# Substitutions in a minibinder against molybdopterin synthase

The target was the catalytic subunit of bacterial molybdopterin synthase, an enzyme of molybdenum cofactor biosynthesis.

Target sequence: MIELTHNAIEPAAVLQAARCPAAGAVVLFLGTVREMTDGRKTDSLEYEAYREMAEQQLAKLEGEARQRWSLSQCVVVHRVGQLPVGEISVAIAASAAHRGGAFEAAQWLIDRIKEVVPIWKKEHYGNGTGDWVHGGGDDATTAKQRRDNCQGDVAP

Starting binder, 66 residues: MYYKDGERAIIVESEEELEEAVEELRKEGYKVKKVYSPDGELVFYVARDKEGEWILVRRKDLFSFI

Co-folded model of the target and the binder:
Amino acid sequence: MIELTHNAIEPAAVLQAARCPAAGAVVLFLGTVREMTDGRKTDSLEYEAYREMAEQQLAKLEGEARQRWSLSQCVVVHRVGQLPVGEISVAIAASAAHRGGAFEAAQWLIDRIKEVVPIWKKEHYGNGTGDWVHGGGDDATTAKQRRDNCQGDVAP
Amino acid sequence: MYYKDGERAIIVESEEELEEAVEELRKEGYKVKKVYSPDGELVFYVARDKEGEWILVRRKDLFSFI
Repeated sequence: MIELTHNAIEPAAVLQAARCPAAGAVVLFLGTVREMTDGRKTDSLEYEAYREMAEQQLAKLEGEARQRWSLSQCVVVHRVGQLPVGEISVAIAASAAHRGGAFEAAQWLIDRIKEVVPIWKKEHYGNGTGDWVHGGGDDATTAKQRRDNCQGDVAP
Repeated sequence: MYYKDGERAIIVESEEELEEAVEELRKEGYKVKKVYSPDGELVFYVARDKEGEWILVRRKDLFSFI
């Protein structure tokens, strides 16, 4: 099962969808929005997708993982849109008869998604006024109004 | 210098290599579309053959933070 969603990911629901009587192991991987990226404080992330291709590539990877590791269930959910710090961007649940296949499949899936699926992210470092970066916007005293200045707290 | 992953992705290290890969795909009959991020800072290509199979053509550093 694969999904691209604008809705918050419910990790308990993803985990439950991967459970079945044939599975002796379930692995859940969560990608979350970190507070710091490249030494800069992240306000939020925005995830975008080239949707038609992204859905097709996710479906292919899910199918390959199920076959390669004889998975009982495989669930891949990626959230798109704007995500605050701490939110879940991606959830992968893989279930198998034994733990080795579940762990290997989950690791392989996240690595392959990062390589071949057209989902990308953008950092928002602004003051929350809707500007993308401090370089182009202003702080609270010089929020983007009439000019774009990237130097310091006065200039974007 | 660039990396190919079968028919799924062409991952390159430079803009020059990106343009070369796109040109080669066009010569081979792929339909290639340029994709921009909303702020215009990230550029990659999606290519599709006549059977409808996709190839992602991108720089190596584009998706490092998924």

The site comprised two helical stretches of the target, around Met53 and Val116, and the neighbouring loops and strands, including Tyr50 and Trp120. Binding was never measured; all structures and outcomes were computed. Each variant was made from, and compared with, the current lead, initially the starting binder.

## 1. E53W/W54M

Carrying E53W/W54M, the binder was predicted to interact far more weakly. Its Glu53 had formed a salt bridge with target Lys60, while Trp54 lay against target Tyr50, Glu52 and Met53 and hydrogen-bonded to Gln56. The variant could not be placed reliably, plausibly because both the charge and the broad ring contact were lost.

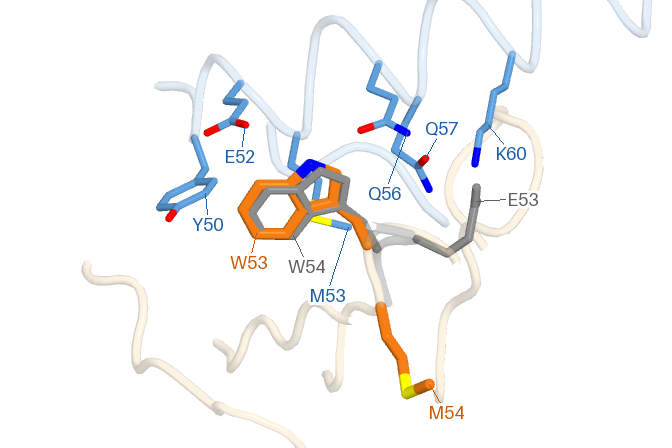
E53W/W54M near target Tyr50, Met53, Gln56 and Lys60, with old side chains gray, new ones orange and target residues blue. Here and below, any dashes link polar atoms that lie close in one sampled model; the text counts only contacts that most of the models share.

## 2. K33I/L56I/F65D

K33I/L56I/F65D was a large downgrade to predicted binding. Binder Leu56 had rested against target Val116; Lys33 grazed target Tyr50, and Phe65 target Tyr47 and Lys121. No dependable arrangement emerged, leaving the responsible substitution unidentified.

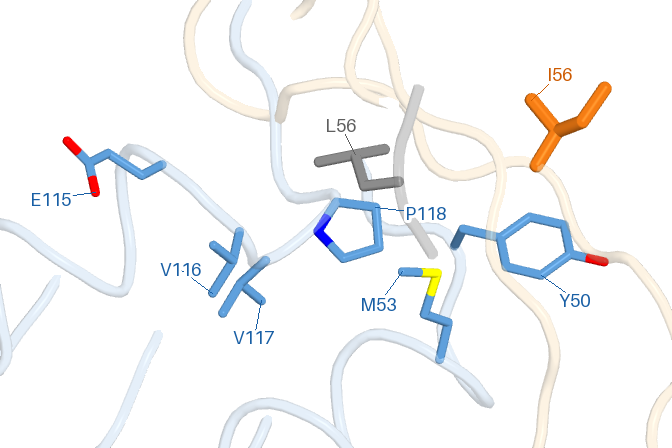
L56I beside target Met53 and Val116.

## 3. R8I/L56Y

R8I/L56Y appeared to hurt modelled binding. Binder Arg8 had only skirted target Gln57 and Val116. The new contacts were uncertain, but the Leu56 position beside target Val116 may poorly accommodate a larger, more polar ring.

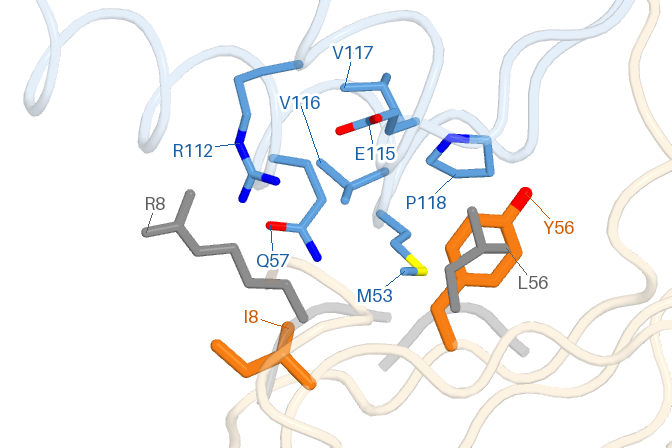
R8I/L56Y near target Met53, Gln57 and Val116.

## 4. R8K/R48P

With R8K/R48P, the predicted interaction was weaker and its geometry unresolved. Lysine preserved the charge at peripheral binder position 8. Proline, the likelier cause, removed the salt bridge from Arg48 to target Glu52 and could also have distorted the binder's strand.

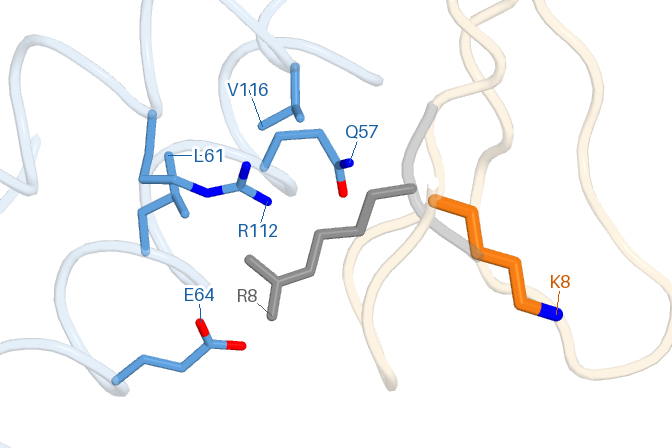
R8K near target Gln57 and Val116.

## 5. R58K/F63W

R58K/F63W amounted to a downgrade in computed binding. Binder Arg58 had hydrogen-bonded to the backbone of target Glu115, and Phe63 had brushed target Lys114. Although neither new residue was reliably placed, lysine may have lacked the reach and bonding geometry of arginine.

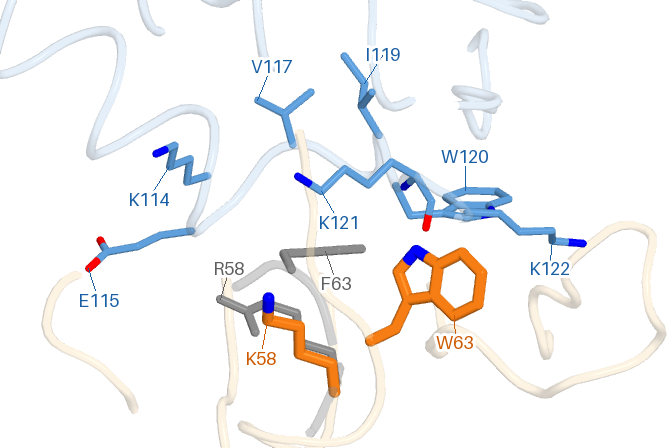
R58K/F63W near target Lys114, Glu115 and Trp120.

## 6. D5Y/A9M/R58H

D5Y/A9M/R58H seemed to impair predicted binding severely. Binder Asp5 had lain marginally against target Arg112, and Ala9 against target Val116. Losing an acid near arginine, or the Arg58 hydrogen bond, could have contributed, but no credible complex was available to distinguish the causes.

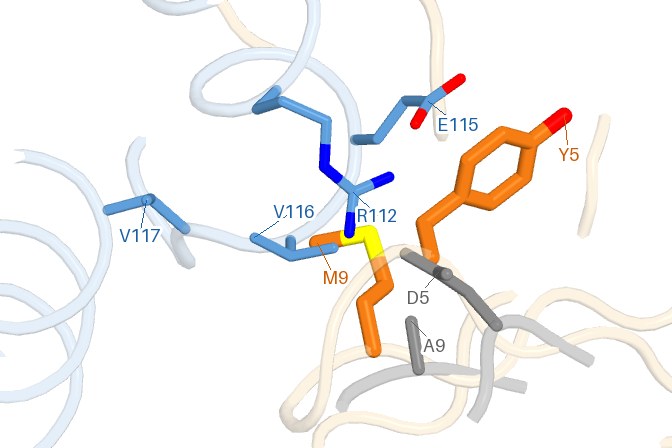
D5Y/A9M near target Arg112 and Val116.

## 7. R8K/I66T

The predicted interaction of R8K/I66T roughly matched that of the current lead, which was retained. The binder repositioned: Lys8 made no persistent contact, residue 66 exchanged target Lys114 for His78, and Leu56 gained target Met53. Tolerance of R8K here further implicated proline in variant 4.

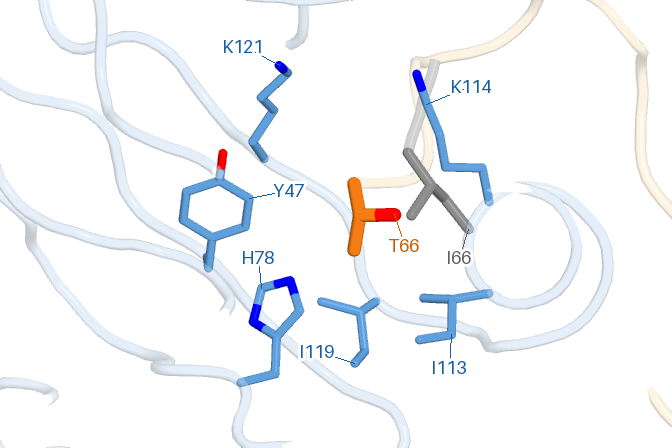
I66T near target His78 and Lys114.

## 8. F44L/L56V

F44L/L56V was a step down in modelled binding. Binder Phe44 had covered target Pro118 and Trp120, and Leu56 target Val116. Both replacements were smaller and may have left this hydrophobic surface underfilled, although the variant's placement was too uncertain to show it.

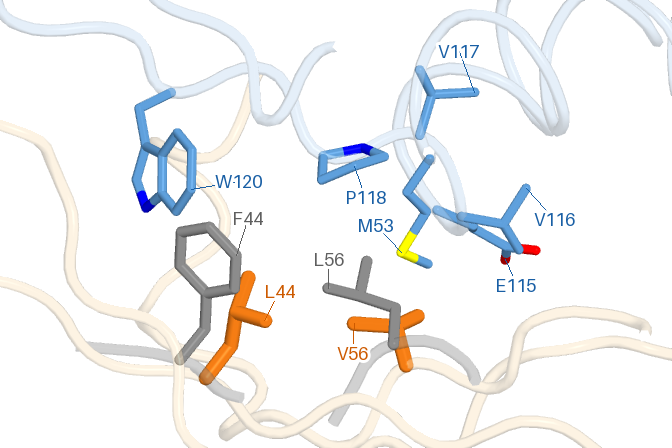
F44L/L56V near target Val116, Pro118 and Trp120.

## 9. D5L/L56K

D5L/L56K appeared strongly detrimental to predicted binding, and no trustworthy complex resulted. It removed the binder's acid near target Arg112 and put a charge where leucine had met nonpolar target Val116. Every Leu56 replacement so far had fared poorly, suggesting a need for leucine's shape, though each came with other substitutions.

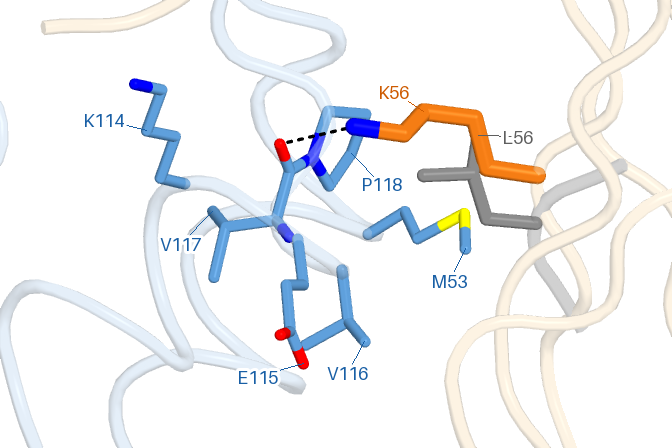
L56K near target Met53 and Val116.

## 10. R8H/I11Y/I55V

Carrying R8H/I11Y/I55V, the binder was expected to bind about as well as the current lead. Its His8 settled against target Lys60 and Val116. Tyr11 contacted target Glu115, which isoleucine had only grazed, and hydrogen-bonded to its backbone. Residue 55 remained marginal to target Met53. The added contacts brought no net benefit, and the variant was not kept.

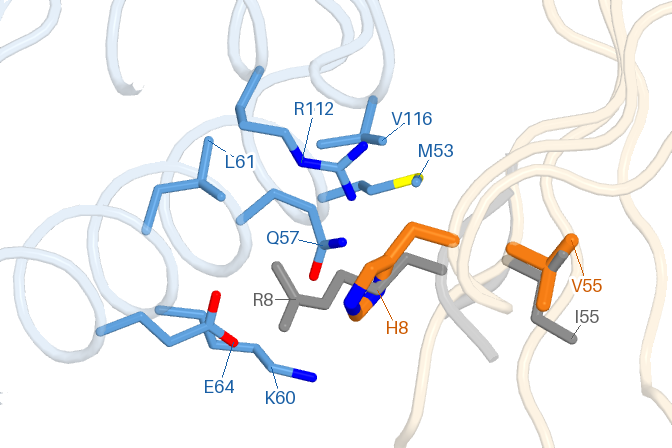
R8H/I55V near target Met53, Lys60 and Val116.

## 11. V46A/R58H/F65K

V46A/R58H/F65K downgraded predicted binding and left the binder's position in doubt. Alanine offered less surface than Val46 to target Tyr50 and Met53, histidine probably could not reproduce the Arg58 hydrogen bond, and Lys65 risked repulsion from target Lys121.

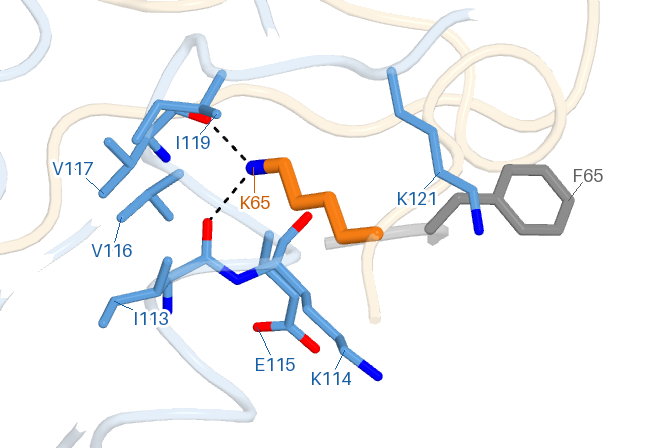
F65K near target Lys114 and Lys121.

## 12. K33P/D39E/F65H

K33P/D39E/F65H seemed to harm computed binding, with no well-defined complex. Proline may have disrupted a binder strand near target Tyr50. Glutamate lengthened the acid that had paired with target Lys122, and histidine made position 65 more polar; these effects were inseparable.

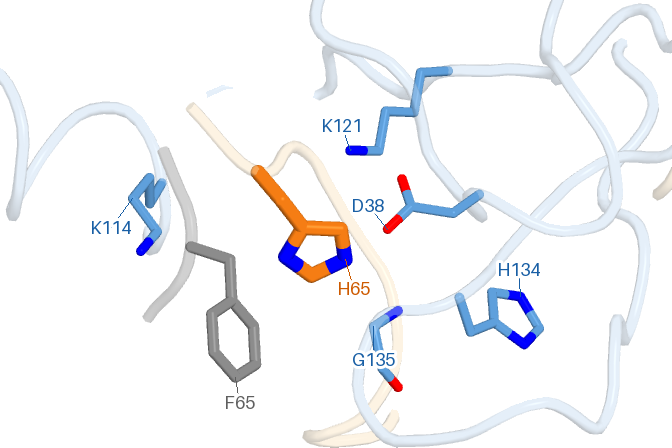
F65H near target Lys114 and Lys121.

## 13. P38K/S64D

With P38K/S64D, the predicted interaction was stronger, and this variant became the current lead. Binder Pro38 had simply rested against target Glu48. In the repositioned complex, Lys38 kept that contact, added a backbone hydrogen bond to it, and formed a salt bridge with target Glu46. Asp64 paired with target Lys121, where serine had made no lasting contact. Complementary charges probably helped, though neither substitution was tested alone.

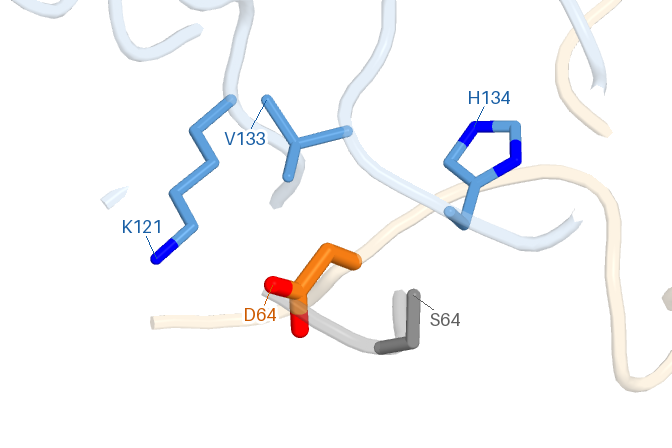
S64D beside target Lys121.

## 14. Y36F/S37T

Y36F/S37T was a downgrade to modelled binding. Binder residue 36 still only brushed target Trp120, while Thr37 lost serine's contact with target Trp132 and merely grazed Glu48 and Trp120. As the binder moved, Asp5 gained target Arg112 and Ile66 gained target Ile119, evidently without compensating.

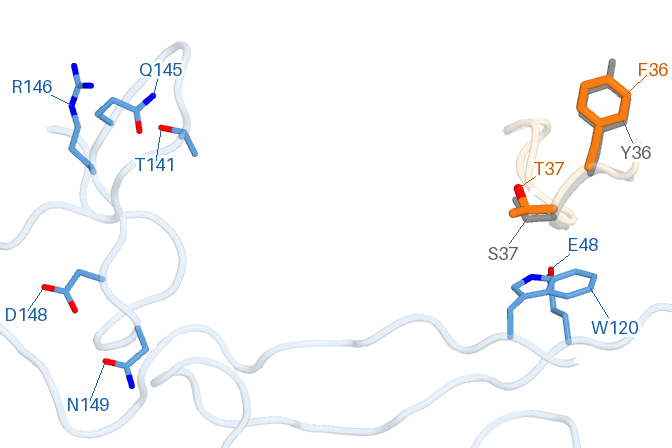
Y36F/S37T near target Glu48 and Trp120.

## 15. E7K/E41Q

E7K/E41Q appeared to help predicted binding and was carried forward. Neither new residue touched the target consistently, and the contact between binder Glu41 and target Ala140 disappeared. The binder shifted, bringing Asp5 against target Arg112 and Val116. Direct contacts at the substituted positions did not explain the gain.

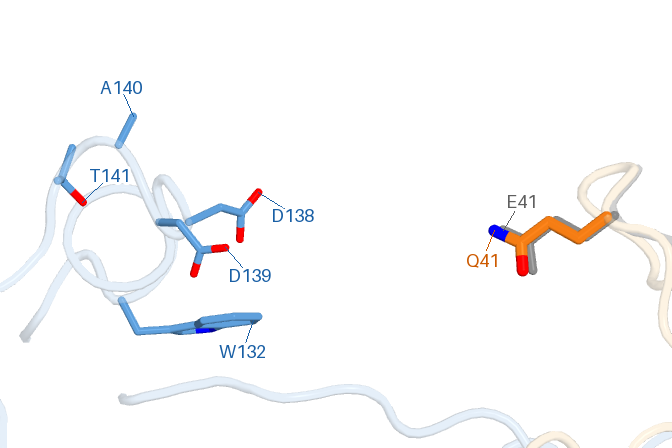
E41Q near target Asp138, Asp139 and Ala140.

## 16. I55W/I66Q

Carrying I55W/I66Q, the binder interacted more weakly in the prediction. Trp55 remained marginal to target Met53, while Gln66 replaced isoleucine's contact with target Lys114 with glancing ones. The binder's displacement separated Asp5 from target Arg112, Ile11 from target Glu115, and Arg48 from target Glu52. These losses may account for the decline.

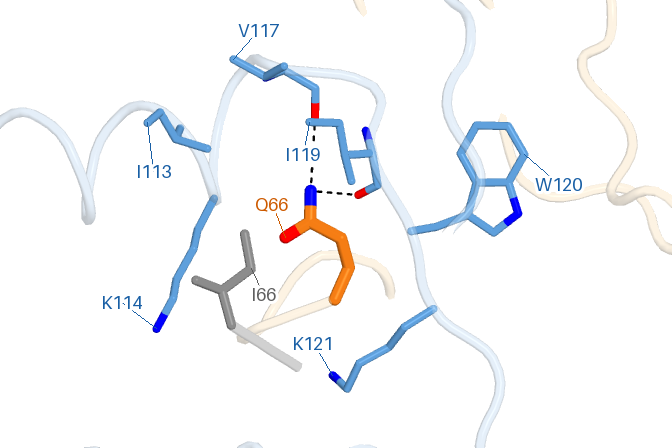
I66Q near target Ile113, Lys114 and Lys121.

## 17. A9L/Y36L/L42K

A9L/Y36L/L42K upgraded predicted binding and became the current lead. Binder Lys42 lay against target Trp120, where leucine had made no stable contact; lysine's long chain can suit an aromatic face. Leu9 touched target Val116 more lightly than alanine had, and Leu36 stayed marginal to target Trp120.

The binder also moved. Asp5 traded its packing against target Arg112 and Val116 for a salt bridge with Arg112, while Arg8 lost one with target Glu64. Like charges approached, binder Lys4 to target Arg112 and Arg8 to target Lys60. The gain could not be assigned to one substitution.

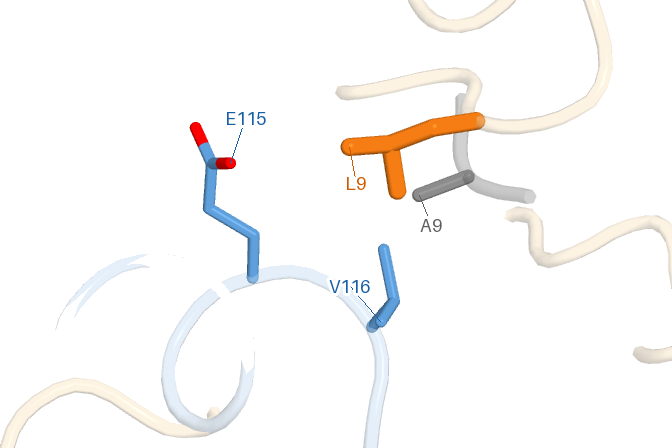
A9L beside target Glu115 and Val116.

## The resulting design and the target's preferences

Variant 17 was the best overall, combining E7K/A9L/Y36L/P38K/E41Q/L42K/S64D. Its interface was confidently modelled, and its predicted binding far exceeded that of the starting binder.

Final sequence: MYYKDGKRLIIVESEEELEEAVEELRKEGYKVKKVLSKDGQKVFYVARDKEGEWILVRRKDLFDFI

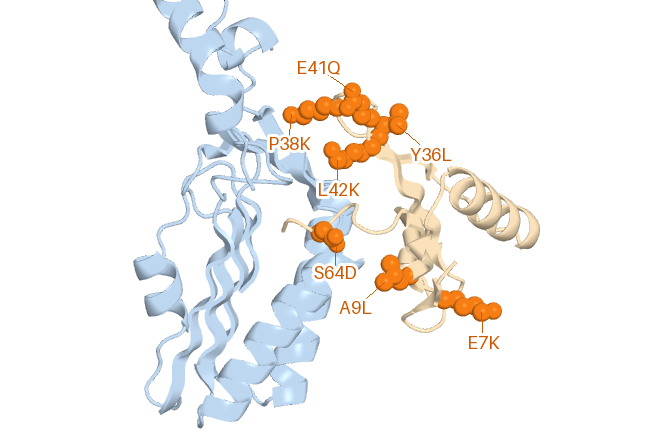
The final complex, with the target pale blue, the binder pale orange and side chains differing from the start as orange spheres.

The predictions favored keeping an aromatic and aliphatic centre. Binder Trp54, Val46 and Val35 covered the target's Tyr50 and Met53 region, Leu56 met target Met53 and Val116, and Phe44 and Phe63 met target Pro118 and Trp120. At the binder's end, Phe65 lay against target Lys121, and Ile66 against target His78, Ile113 and Lys114.

Around this centre, they favored complementary charges: binder Lys38, Arg48 and Lys4 opposite target Glu46, Glu52 and Glu115, and binder Asp5, Asp39 and Glu53 opposite target Arg112, Lys122 and Lys60. Arginine at binder position 58 supplied a hydrogen bond to the target's Glu115 backbone. The Asp64 salt bridge was not among the final contacts, so its value was less certain.

The predictions disfavored variants that shrank the central side chains, replaced Leu56, Arg58 or Phe65, or put proline into binder strands. Because substitutions always came in groups, these preferences remain inferences about individual positions.